# Mutations in a nanobody designed against pyrimidine 5'-nucleotidase YjjG

The target was the bacterial pyrimidine 5'-nucleotidase YjjG.

Target sequence: MKTYRAILFDLFDTVVDFHAERLPQVRIGEQTLFSTSGVVYDVLREYAPHIAFDAFYDAFRESWRQIEARRKAELREYPSPVRFRRLLELLQLEALPEDVVERLVRAHMETWARGADLPEENRRLLVRARERFRLGLVSNFDHPPTARRILRDFGIHDLFETIVISAEVPWRKPHREIFFRALAPLGVSPREVLFVGDTFEADILGAKSIGMDAAWLNRRGEEVPDDGVDPDYVISRLDELAVVLGL

Starting nanobody sequence: EVQLLESGGGEVQPGGSLRLSCAASGFTFRNWILSWYRQAPGKQREWVSTIRVNGRIEYAESVKGRFTISRDNAKNTLYLQMSSLRAEDTAVYYCATREDNSDTQRSDFEMYWGQGTLVTVKP

Here is the predicted structure of the unmutated complex.
Amino acid sequence: MKTYRAILFDLFDTVVDFHAERLPQVRIGEQTLFSTSGVVYDVLREYAPHIAFDAFYDAFRESWRQIEARRKAELREYPSPVRFRRLLELLQLEALPEDVVERLVRAHMETWARGADLPEENRRLLVRARERFRLGLVSNFDHPPTARRILRDFGIHDLFETIVISAEVPWRKPHREIFFRALAPLGVSPREVLFVGDTFEADILGAKSIGMDAAWLNRRGEEVPDDGVDPDYVISRLDELAVVLGL
Amino acid sequence: EVQLLESGGGEVQPGGSLRLSCAASGFTFRNWILSWYRQAPGKQREWVSTIRVNGRIEYAESVKGRFTISRDNAKNTLYLQMSSLRAEDTAVYYCATREDNSDTQRSDFEMYWGQGTLVTVKP
């Protein structure tokens, strides 16, 4: 077994699961979706009662689509207020003050967080790993306060010596800078680190590109991508790391 | 196009058992999250159970211990084994699915639904 000094984890759908089905339902035509849009709309309606939900929802989707396209093209994170400012621009409400943007972000993020769940086996794995390894988190996420609140609410915040969230960097995985931001406080070289994540391109290719070992949490049962890079380990549940790490 | 077709509903005595099936097509079944919901007359549609791609399963508290969700990826079929059925389990049961999307910056998640199958537990 290779000996590591530190283990870095992706956060959502690696340590903390996201269950979209816990979000409110909205109807769009004949479709039912799980969405924060209804809660966000209720807040926006206080300032702009003339906007129908359908027009709002079109802008709600388009604002996310535009920001996501930029995230992918630039490997740059855009904090949640940027997306919601874009929402207001699409609705010709850009004159509304910044505290309205903050209310929309809060409504969205408080609602979104209802989907978060920490499997007990993941908690146990992290507690055991902390006894032998330094632990860190590296998350592509657009609202650092929500991520930190979720960690505190589940009682796992203090297990991690470093917590790097892309909106504070502002580079996102697989950009090398976010990984080095996590490594610097730990004082370790990449070769002494195992990176654990569920997203092949962001986590596995990202970690390998700077010389870390990588464990792919293949929670979807996919074939390993044929791009010439193999993860050092493949697991289907996080608690399987106990075998990998000899815990 | 995503298609979900439920079957296996019917009438049953209290304490009895039924097995619901959901035949799926139009998507990569093994990579999607699958759920059962139900809707009793005059009530909101309620979540029953979910099985994730990696096999993690969750149940609503009202059915835990009595219902078992499973998936057969070779047959593209979702199942719900129901036992110890009670009058309050009477409902139309819906199969539902969504992509297992790891982009946590999304604000909405499209669900796909079947037409439902009626389960009636006799008084």
């Amino acid at each position: 077994m290779k000996t590591y000094r530190a283990i870095l984890f992706d956060l959502f759908d690696t340590v903390v699961d996201f269950h979209a089905e816990r979000l409110p339902q909205v109807r769009i035509g004949e479709q039912t979706l799980f969405s924060t849009s209804g809660v966000v709309y209720d807040v926006l309606r206080e300032y702009a009662p003339h906007i129908a939900f359908d027009a709002f929802y079109d802008a709600f989707r388009e604002s996310w689509r535009q920001i996501e396209a930029r995230r992918k093209a630039e490997l740059r994170e855009y904090p949640s207020p940027v997306r919601f400012r874009r929402l207001l621009e699409l609705l010709q409400l850009e004159a509304l003050p910044e505290d309205v943007v903050e209310r929309l972000v809060r409504a969205h993020m408080e609602t979104w967080a209802r989907g978060a769940d920490l499997p007990e086996e993941n908690r146990r794995l992290l507690v055991r790993a902390r006894e032998r390894f330094r632990l860190g988190l590296v998350s592509n996420f657009d609202h650092p306060p929500t991520a930190r609140r979720i960690l505190r609410d589940f009682g796992i915040h203090d297990l991690f010596e470093t917590i790097v969230i892309s909106a504070e960097v502002p580079w996102r995985k697989p950009h090398r800078e976010i990984f080095f931001r996590a490594l610097a406080p730990l004082g370790v070289s990449p070769r002494e680190v195992l990176f654990v994540g569920d997203t092949f391109e962001a986590d596995i290719l990202g970690a390998k590109s700077i010389g870390m070992d990588a464990a792919w949490l293949n929670r979807r049962g996919e074939e390993v991508p044929d791009d010439g890079v193999d993860p050092d380990y493949v697991i289907s549940r996080l608690d399987e790391l106990a075998v990998v790490l000899g815990l | 196009e995503v298609q979900l077709l439920e079957s296996g509903g019917g009438e049953v005595q209290p304490g009895g058992s039924l097995r619901l099936s959901c035949a799926a097509s139009g998507f990569t079944f093994r990579n999607w999250i699958l759920s059962w919901y139900r809707q009793a007359p005059g009530k909101q549609r309620e979540w029953v159970s979910t099985i994730r791609v990696n096999g993690r399963i969750e149940y609503a508290e009202s059915v835990k211990g009595r219902f078992t969700i499973s998936r057969d990826n070779a047959k593209n079929t979702l199942y719900l084994q129901m036992s110890s059925l009670r009058a309050e389990d009477t409902a139309v049961y819906y199969c539902a699915t969504r992509e297992d999307n790891s982009d946590t910056q999304r604000s909405d998640f499209e669900m796909y639904w079947g037409q439902g199958t009626l389960v009636t537990v006799k008084p």

All structures and outcomes described here were computational predictions, and none was checked by experiment.

## Trial 1: Arg52Lys + Arg98Ser + Ser107His

The prediction for Arg52Lys + Arg98Ser + Ser107His was that binding fell sharply from the starting design, which remained the template (the best design so far). Originally, binder Arg52 hydrogen-bonded to target His19, Arg98 formed a salt bridge with target Glu21, and Ser107 made backbone hydrogen bonds to target Ser35 and Thr36. The variant could not be placed reliably on the target, so no new contacts were available to explain the loss.

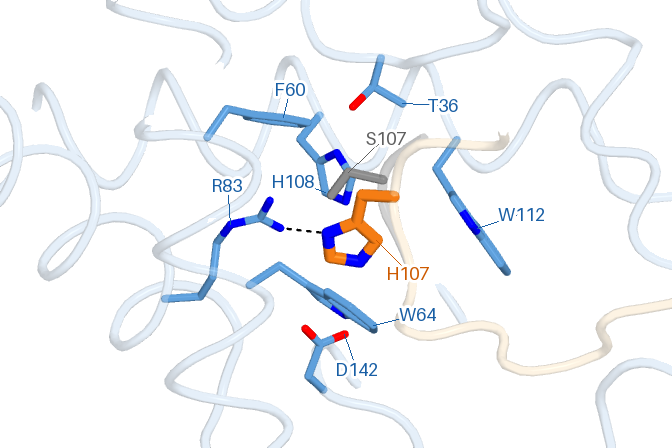
Ser107His near target Thr36, Phe60 and Arg83, with the old side chain in gray, the new one in orange and target residues in blue. Throughout, dashed lines are the polar contacts of just the one model drawn; only those that persist from model to model count as bonds in the text.

## Trial 2: Arg98Tyr

Against the target, the Arg98Tyr variant was predicted to perform better than the template, and replaced it. In the binder's CDR3 loop, tyrosine exchanged the salt bridge for hydrogen bonds to target Glu21 and the Ala20 backbone, and packed against target Ala20, Glu21 and Phe34. Binder Tyr37 lost its contact with that phenylalanine. Tyrosine probably suited this mixed patch by offering both a ring and a hydroxyl.

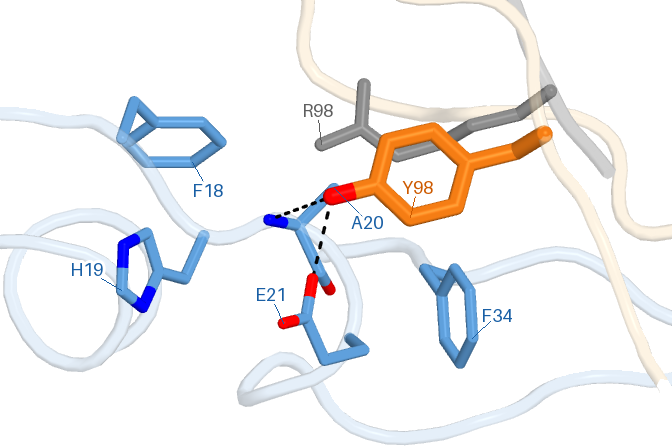
Arg98Tyr near target Ala20, Glu21 and Phe34.

## Trial 3: Tyr98Gly + Ser102Phe + Asp103Ser

Tyr98Gly + Ser102Phe + Asp103Ser made predicted binding much weaker and was not retained. Binder Gly98 kept none of the tyrosine's contacts, while Phe102 and Ser103 only grazed the target. Removing the ring likely outweighed any relief of repulsion between binder Asp103 and target Glu68, although the mutations were not separated.

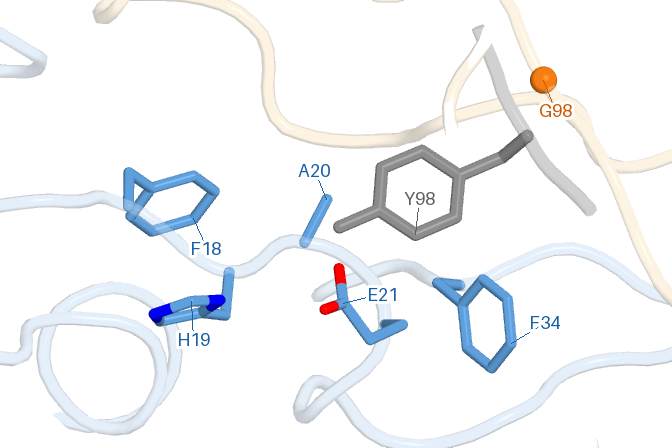
Tyr98Gly near target Ala20, Glu21 and Phe34.

## Trial 4: Gln105Leu + Arg106His + Glu110Tyr + Met111Gly

For Gln105Leu + Arg106His + Glu110Tyr + Met111Gly, the computed result was a large drop in binding, and the template stood. Binder Leu105 preserved packing but could not reproduce glutamine's hydrogen bonds to target Glu77 and Arg172, and His106 lost a backbone bond to target Trp112. Binder Gly111 gave up methionine's packing on target Gln25, Thr32, Leu33 and Phe34, along with its backbone pairing to Thr32. These CDR3 losses apparently exceeded what Tyr110 gained at target Leu33 and Arg61.

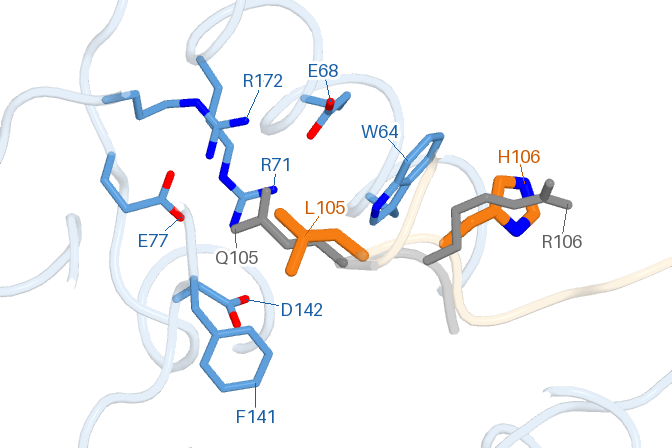
Gln105Leu + Arg106His near target Trp64, Glu77 and Arg172.

## Trial 5: Ser102Arg + Arg106Pro + Met111Ile

The Ser102Arg + Arg106Pro + Met111Ile variant outperformed the template in the prediction and was carried forward. Where serine had made little contact, binder Arg102 formed a salt bridge with target Glu222 and lay against target Arg220 despite their like charges. Binder Ile111 preserved methionine's packing and backbone pairing. Pro106 barely reached the target, and binder Gln105 lost contacts with target Trp64, Arg71 and Glu77. The new salt bridge, a stiffer loop or isoleucine's preference for strands may have more than compensated.

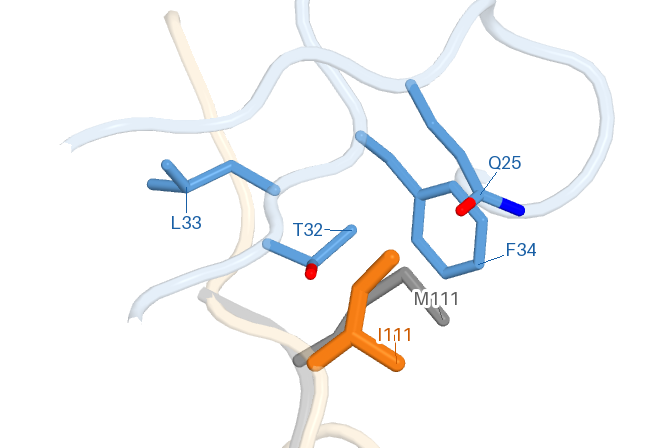
Met111Ile near target Gln25, Thr32, Leu33 and Phe34.

## Trial 6: Glu58Tyr

Glu58Tyr left modelled binding about the same and was not adopted. This CDR2 glutamate had formed a salt bridge with target Arg22 but also lay near the target's acidic Glu21 and Asp117. Tyrosine instead packed against target His19 and hydrogen-bonded to Asp117, so the lost attraction and the relieved repulsion plausibly balanced.

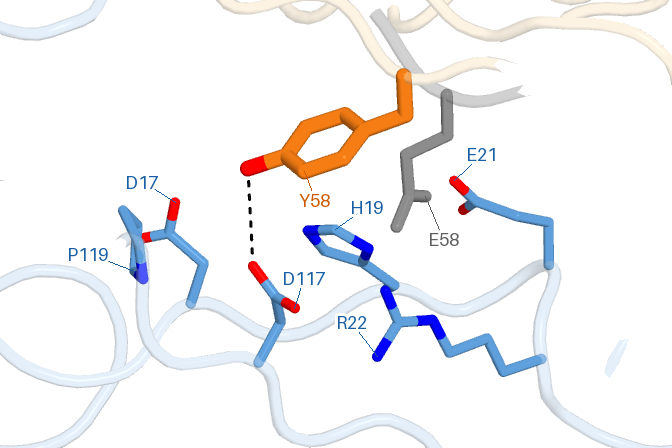
Glu58Tyr near target His19, Arg22 and Asp117.

## Trial 7: Asn31Leu + Asn54Asp + Glu58Tyr + Ile111Leu

The prediction for Asn31Leu + Asn54Asp + Glu58Tyr + Ile111Leu was essentially flat, so the template was kept. Like their predecessors, the binder's Leu31, Asp54 and Tyr58 contacted target Arg220, Arg237 and His19, respectively, although Asp54 brought a like charge near target Asp17. Binder Leu111 lost target Leu33 but stayed paired with target Thr32. The substitutions appeared largely to preserve existing roles.

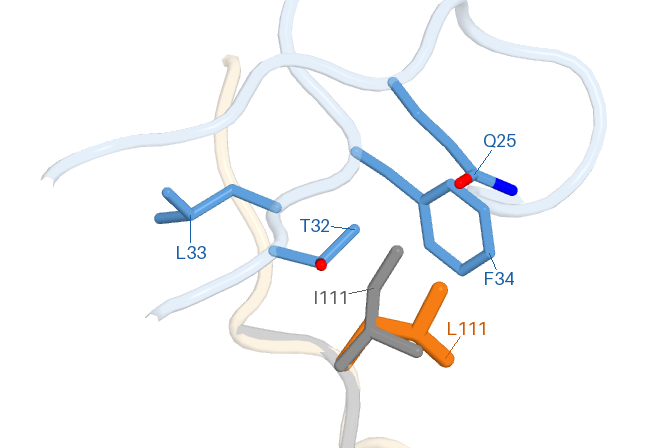
Ile111Leu near target Gln25, Thr32, Leu33 and Phe34.

## Trial 8: Asn54Gly + Glu58Tyr + Thr104Ile + Ser107Gly

Against the target, the Asn54Gly + Glu58Tyr + Thr104Ile + Ser107Gly variant was computed to perform better and became the template. Binder Thr104 had packed only against target Phe12, whereas isoleucine also reached Phe18 and Trp112. Binder Ser107 had become loosely engaged, and glycine restored backbone pairing with target Thr36. In CDR2, Gly54 lost a backbone bond to target Arg237, and Tyr58 repeated contacts that had been neutral alone. The gain therefore probably came from CDR3, with a hydrophobic side chain filling an aromatic cluster and glycine allowing a close backbone approach.

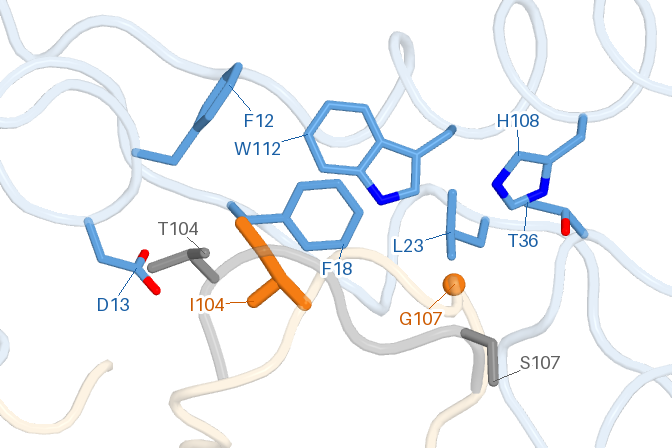
Ser107Gly + Thr104Ile near target Phe12, Phe18, Thr36 and Trp112.

## Trial 9: Arg56Lys + Arg102Lys + Asp108Leu

Arg56Lys + Arg102Lys + Asp108Leu made expected binding far weaker and was discarded. Binder Arg56 had bridged target Asp17 and Glu121, but lysine held only Asp17, and binder Lys102 lost the salt bridge to target Glu222. Binder Leu108 gave up hydrogen bonds to target Ser35 and Tyr57 and rested against Phe60 and Arg61. Lysine may have been a poor substitute for arginine's broad guanidinium group, though a poor fit of leucine could not be excluded.

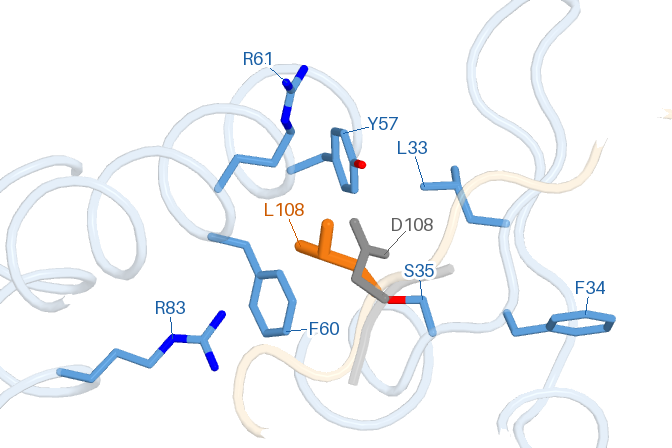
Asp108Leu near target Ser35, Tyr57, Phe60 and Arg61.

## Trial 10: Asn31Asp

For Asn31Asp, predicted binding was down, and the template was unchanged. In CDR1, asparagine had packed against target Arg220, whereas aspartate only brushed it and formed no salt bridge. The added charge may have carried a desolvation cost without gaining a partner.

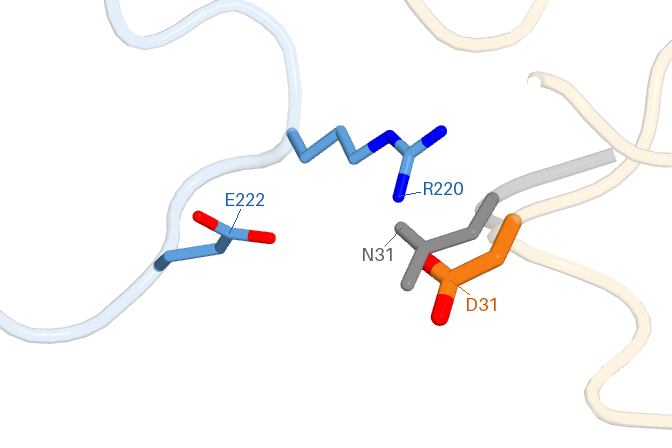
Asn31Asp near target Arg220 and Glu222.

## Trial 11: Arg52Phe + Tyr58His + Asp100Tyr + Phe109Tyr

The Arg52Phe + Tyr58His + Asp100Tyr + Phe109Tyr variant was predicted to perform far worse than the template and was set aside. Binder Tyr100 gained contacts with target Asp13 and Phe18 but lost aspartate's salt bridges to target Arg219 and Arg220. Binder Phe52 and His58 lost hydrogen bonds, Tyr109 lost packing against target Leu23, and binder Arg102 switched from target Glu222 to Asp13. Disrupted charge pairing was a plausible cause, but no mutation was isolated.

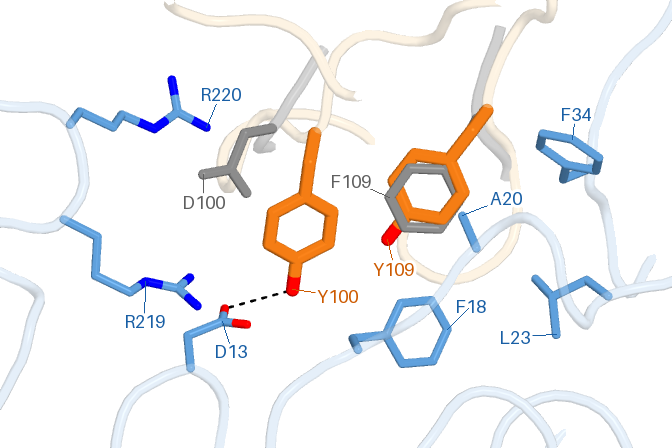
Phe109Tyr + Asp100Tyr near target Phe18, Leu23, Arg219 and Arg220.

## Trial 12: Arg52Gly + Asn101Ser + Pro106Ile + Ile111Ala

Arg52Gly + Asn101Ser + Pro106Ile + Ile111Ala made little difference to computed binding, and the template stayed. Binder Gly52 lost arginine's contacts with target Phe18 and His19, and Ser101 remained peripheral. Binder Ala111 shed much of its packing but kept the backbone pairing with target Thr32. Ile106 added packing against target Arg61 and a backbone bond to target Arg83, which perhaps offset these losses.

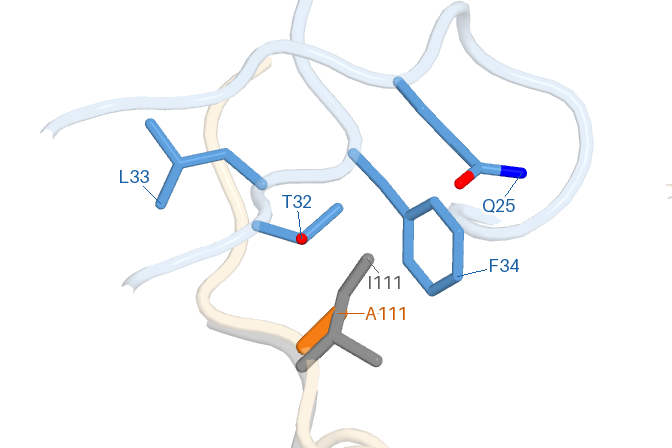
Ile111Ala near target Gln25, Thr32, Leu33 and Phe34.

## Trial 13: Arg30Leu + Val53Gln + Asn101Tyr

The prediction for Arg30Leu + Val53Gln + Asn101Tyr was a steep fall in binding, so none was kept. Binder Leu30 lost arginine's faint contact with target Arg220 and Gly221, and Tyr101 stayed marginal. Gln53 added packing against target Arg219 and a hydrogen bond to the Arg220 backbone. Elsewhere, binder Asn31 lost its packing, and Gln105 lost bonds to the target backbone at Asn140 and Asp142. These changes did not clearly explain so large a drop.

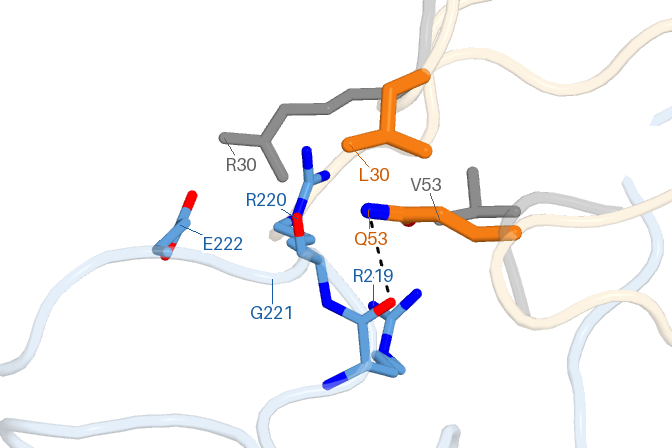
Val53Gln + Arg30Leu near target Arg219, Arg220 and Gly221.

## Trial 14: Ile33Val + Ile57Thr + Asn101Thr + Asp108Val

Against the target, the Ile33Val + Ile57Thr + Asn101Thr + Asp108Val variant was modelled as performing better than the template and was adopted. Binder Val108 traded aspartate's hydrogen bonds for broader packing across target Leu33, Tyr57, Phe60 and Arg61, while binder Arg52 regained a salt bridge with target Glu21. The other mutated residues made little or no contact, leaving Val108 the likeliest, though unproven, contributor. Its compact shape may have fitted better than leucine, which had missed target Leu33 and Tyr57.

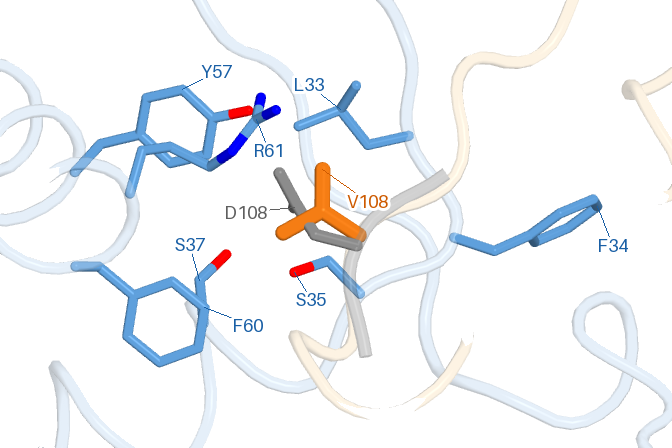
Asp108Val near target Leu33, Tyr57, Phe60 and Arg61.

## Accumulated mutations

The best design overall carried Ile33Val + Asn54Gly + Ile57Thr + Glu58Tyr + Arg98Tyr + Asn101Thr + Ser102Arg + Thr104Ile + Arg106Pro + Ser107Gly + Asp108Val + Met111Ile. It was predicted to bind far better than the starting design, through a confidently modelled interface.

Final nanobody sequence: EVQLLESGGGEVQPGGSLRLSCAASGFTFRNWVLSWYRQAPGKQREWVSTIRVGGRTYYAESVKGRFTISRDNAKNTLYLQMSSLRAEDTAVYYCATYEDTRDIQPGVFEIYWGQGTLVTVKP

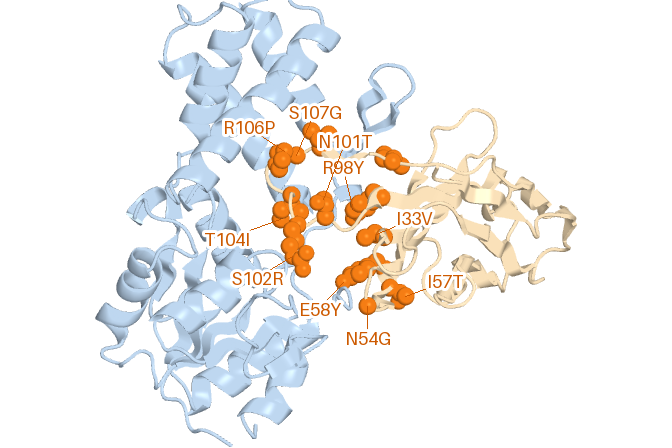
The final complex, with the target in pale blue, the binder in pale orange and side chains that differ from the start as orange spheres.

The predictions favored an interface carried mainly by the binder's CDR3. Tyr98, against target Ala20, Glu21 and Phe34, was the only improvement demonstrated by a lone mutation. Hydrophobic side chains appeared to suit the surfaces beyond it: Ile104 among target Phe12, Phe18 and Trp112, Val108 against target Tyr57 and Phe60, and Phe109 against target Phe18 and Leu23. Binder Gly107, Phe109 and Ile111 paired their backbones with target Thr36, Phe34 and Thr32, and position 111 tolerated several nonpolar residues that preserved this pairing.

Around that core, the predictions favored specific polar partners: binder Arg56 for target Asp17 and Glu121, Asp100 for target Arg219, Arg102 for target Asp198 and Glu222, and Gln105 for the target backbone at Asn140. They disfavored aspartate at binder position 31. With less certainty, because the mutations came in groups, they also argued against glycine at binder positions 98 or 111, a bulky residue at 107, and replacing the salt-bridging residues at 56, 100 and 102, even by exchanging arginine for lysine.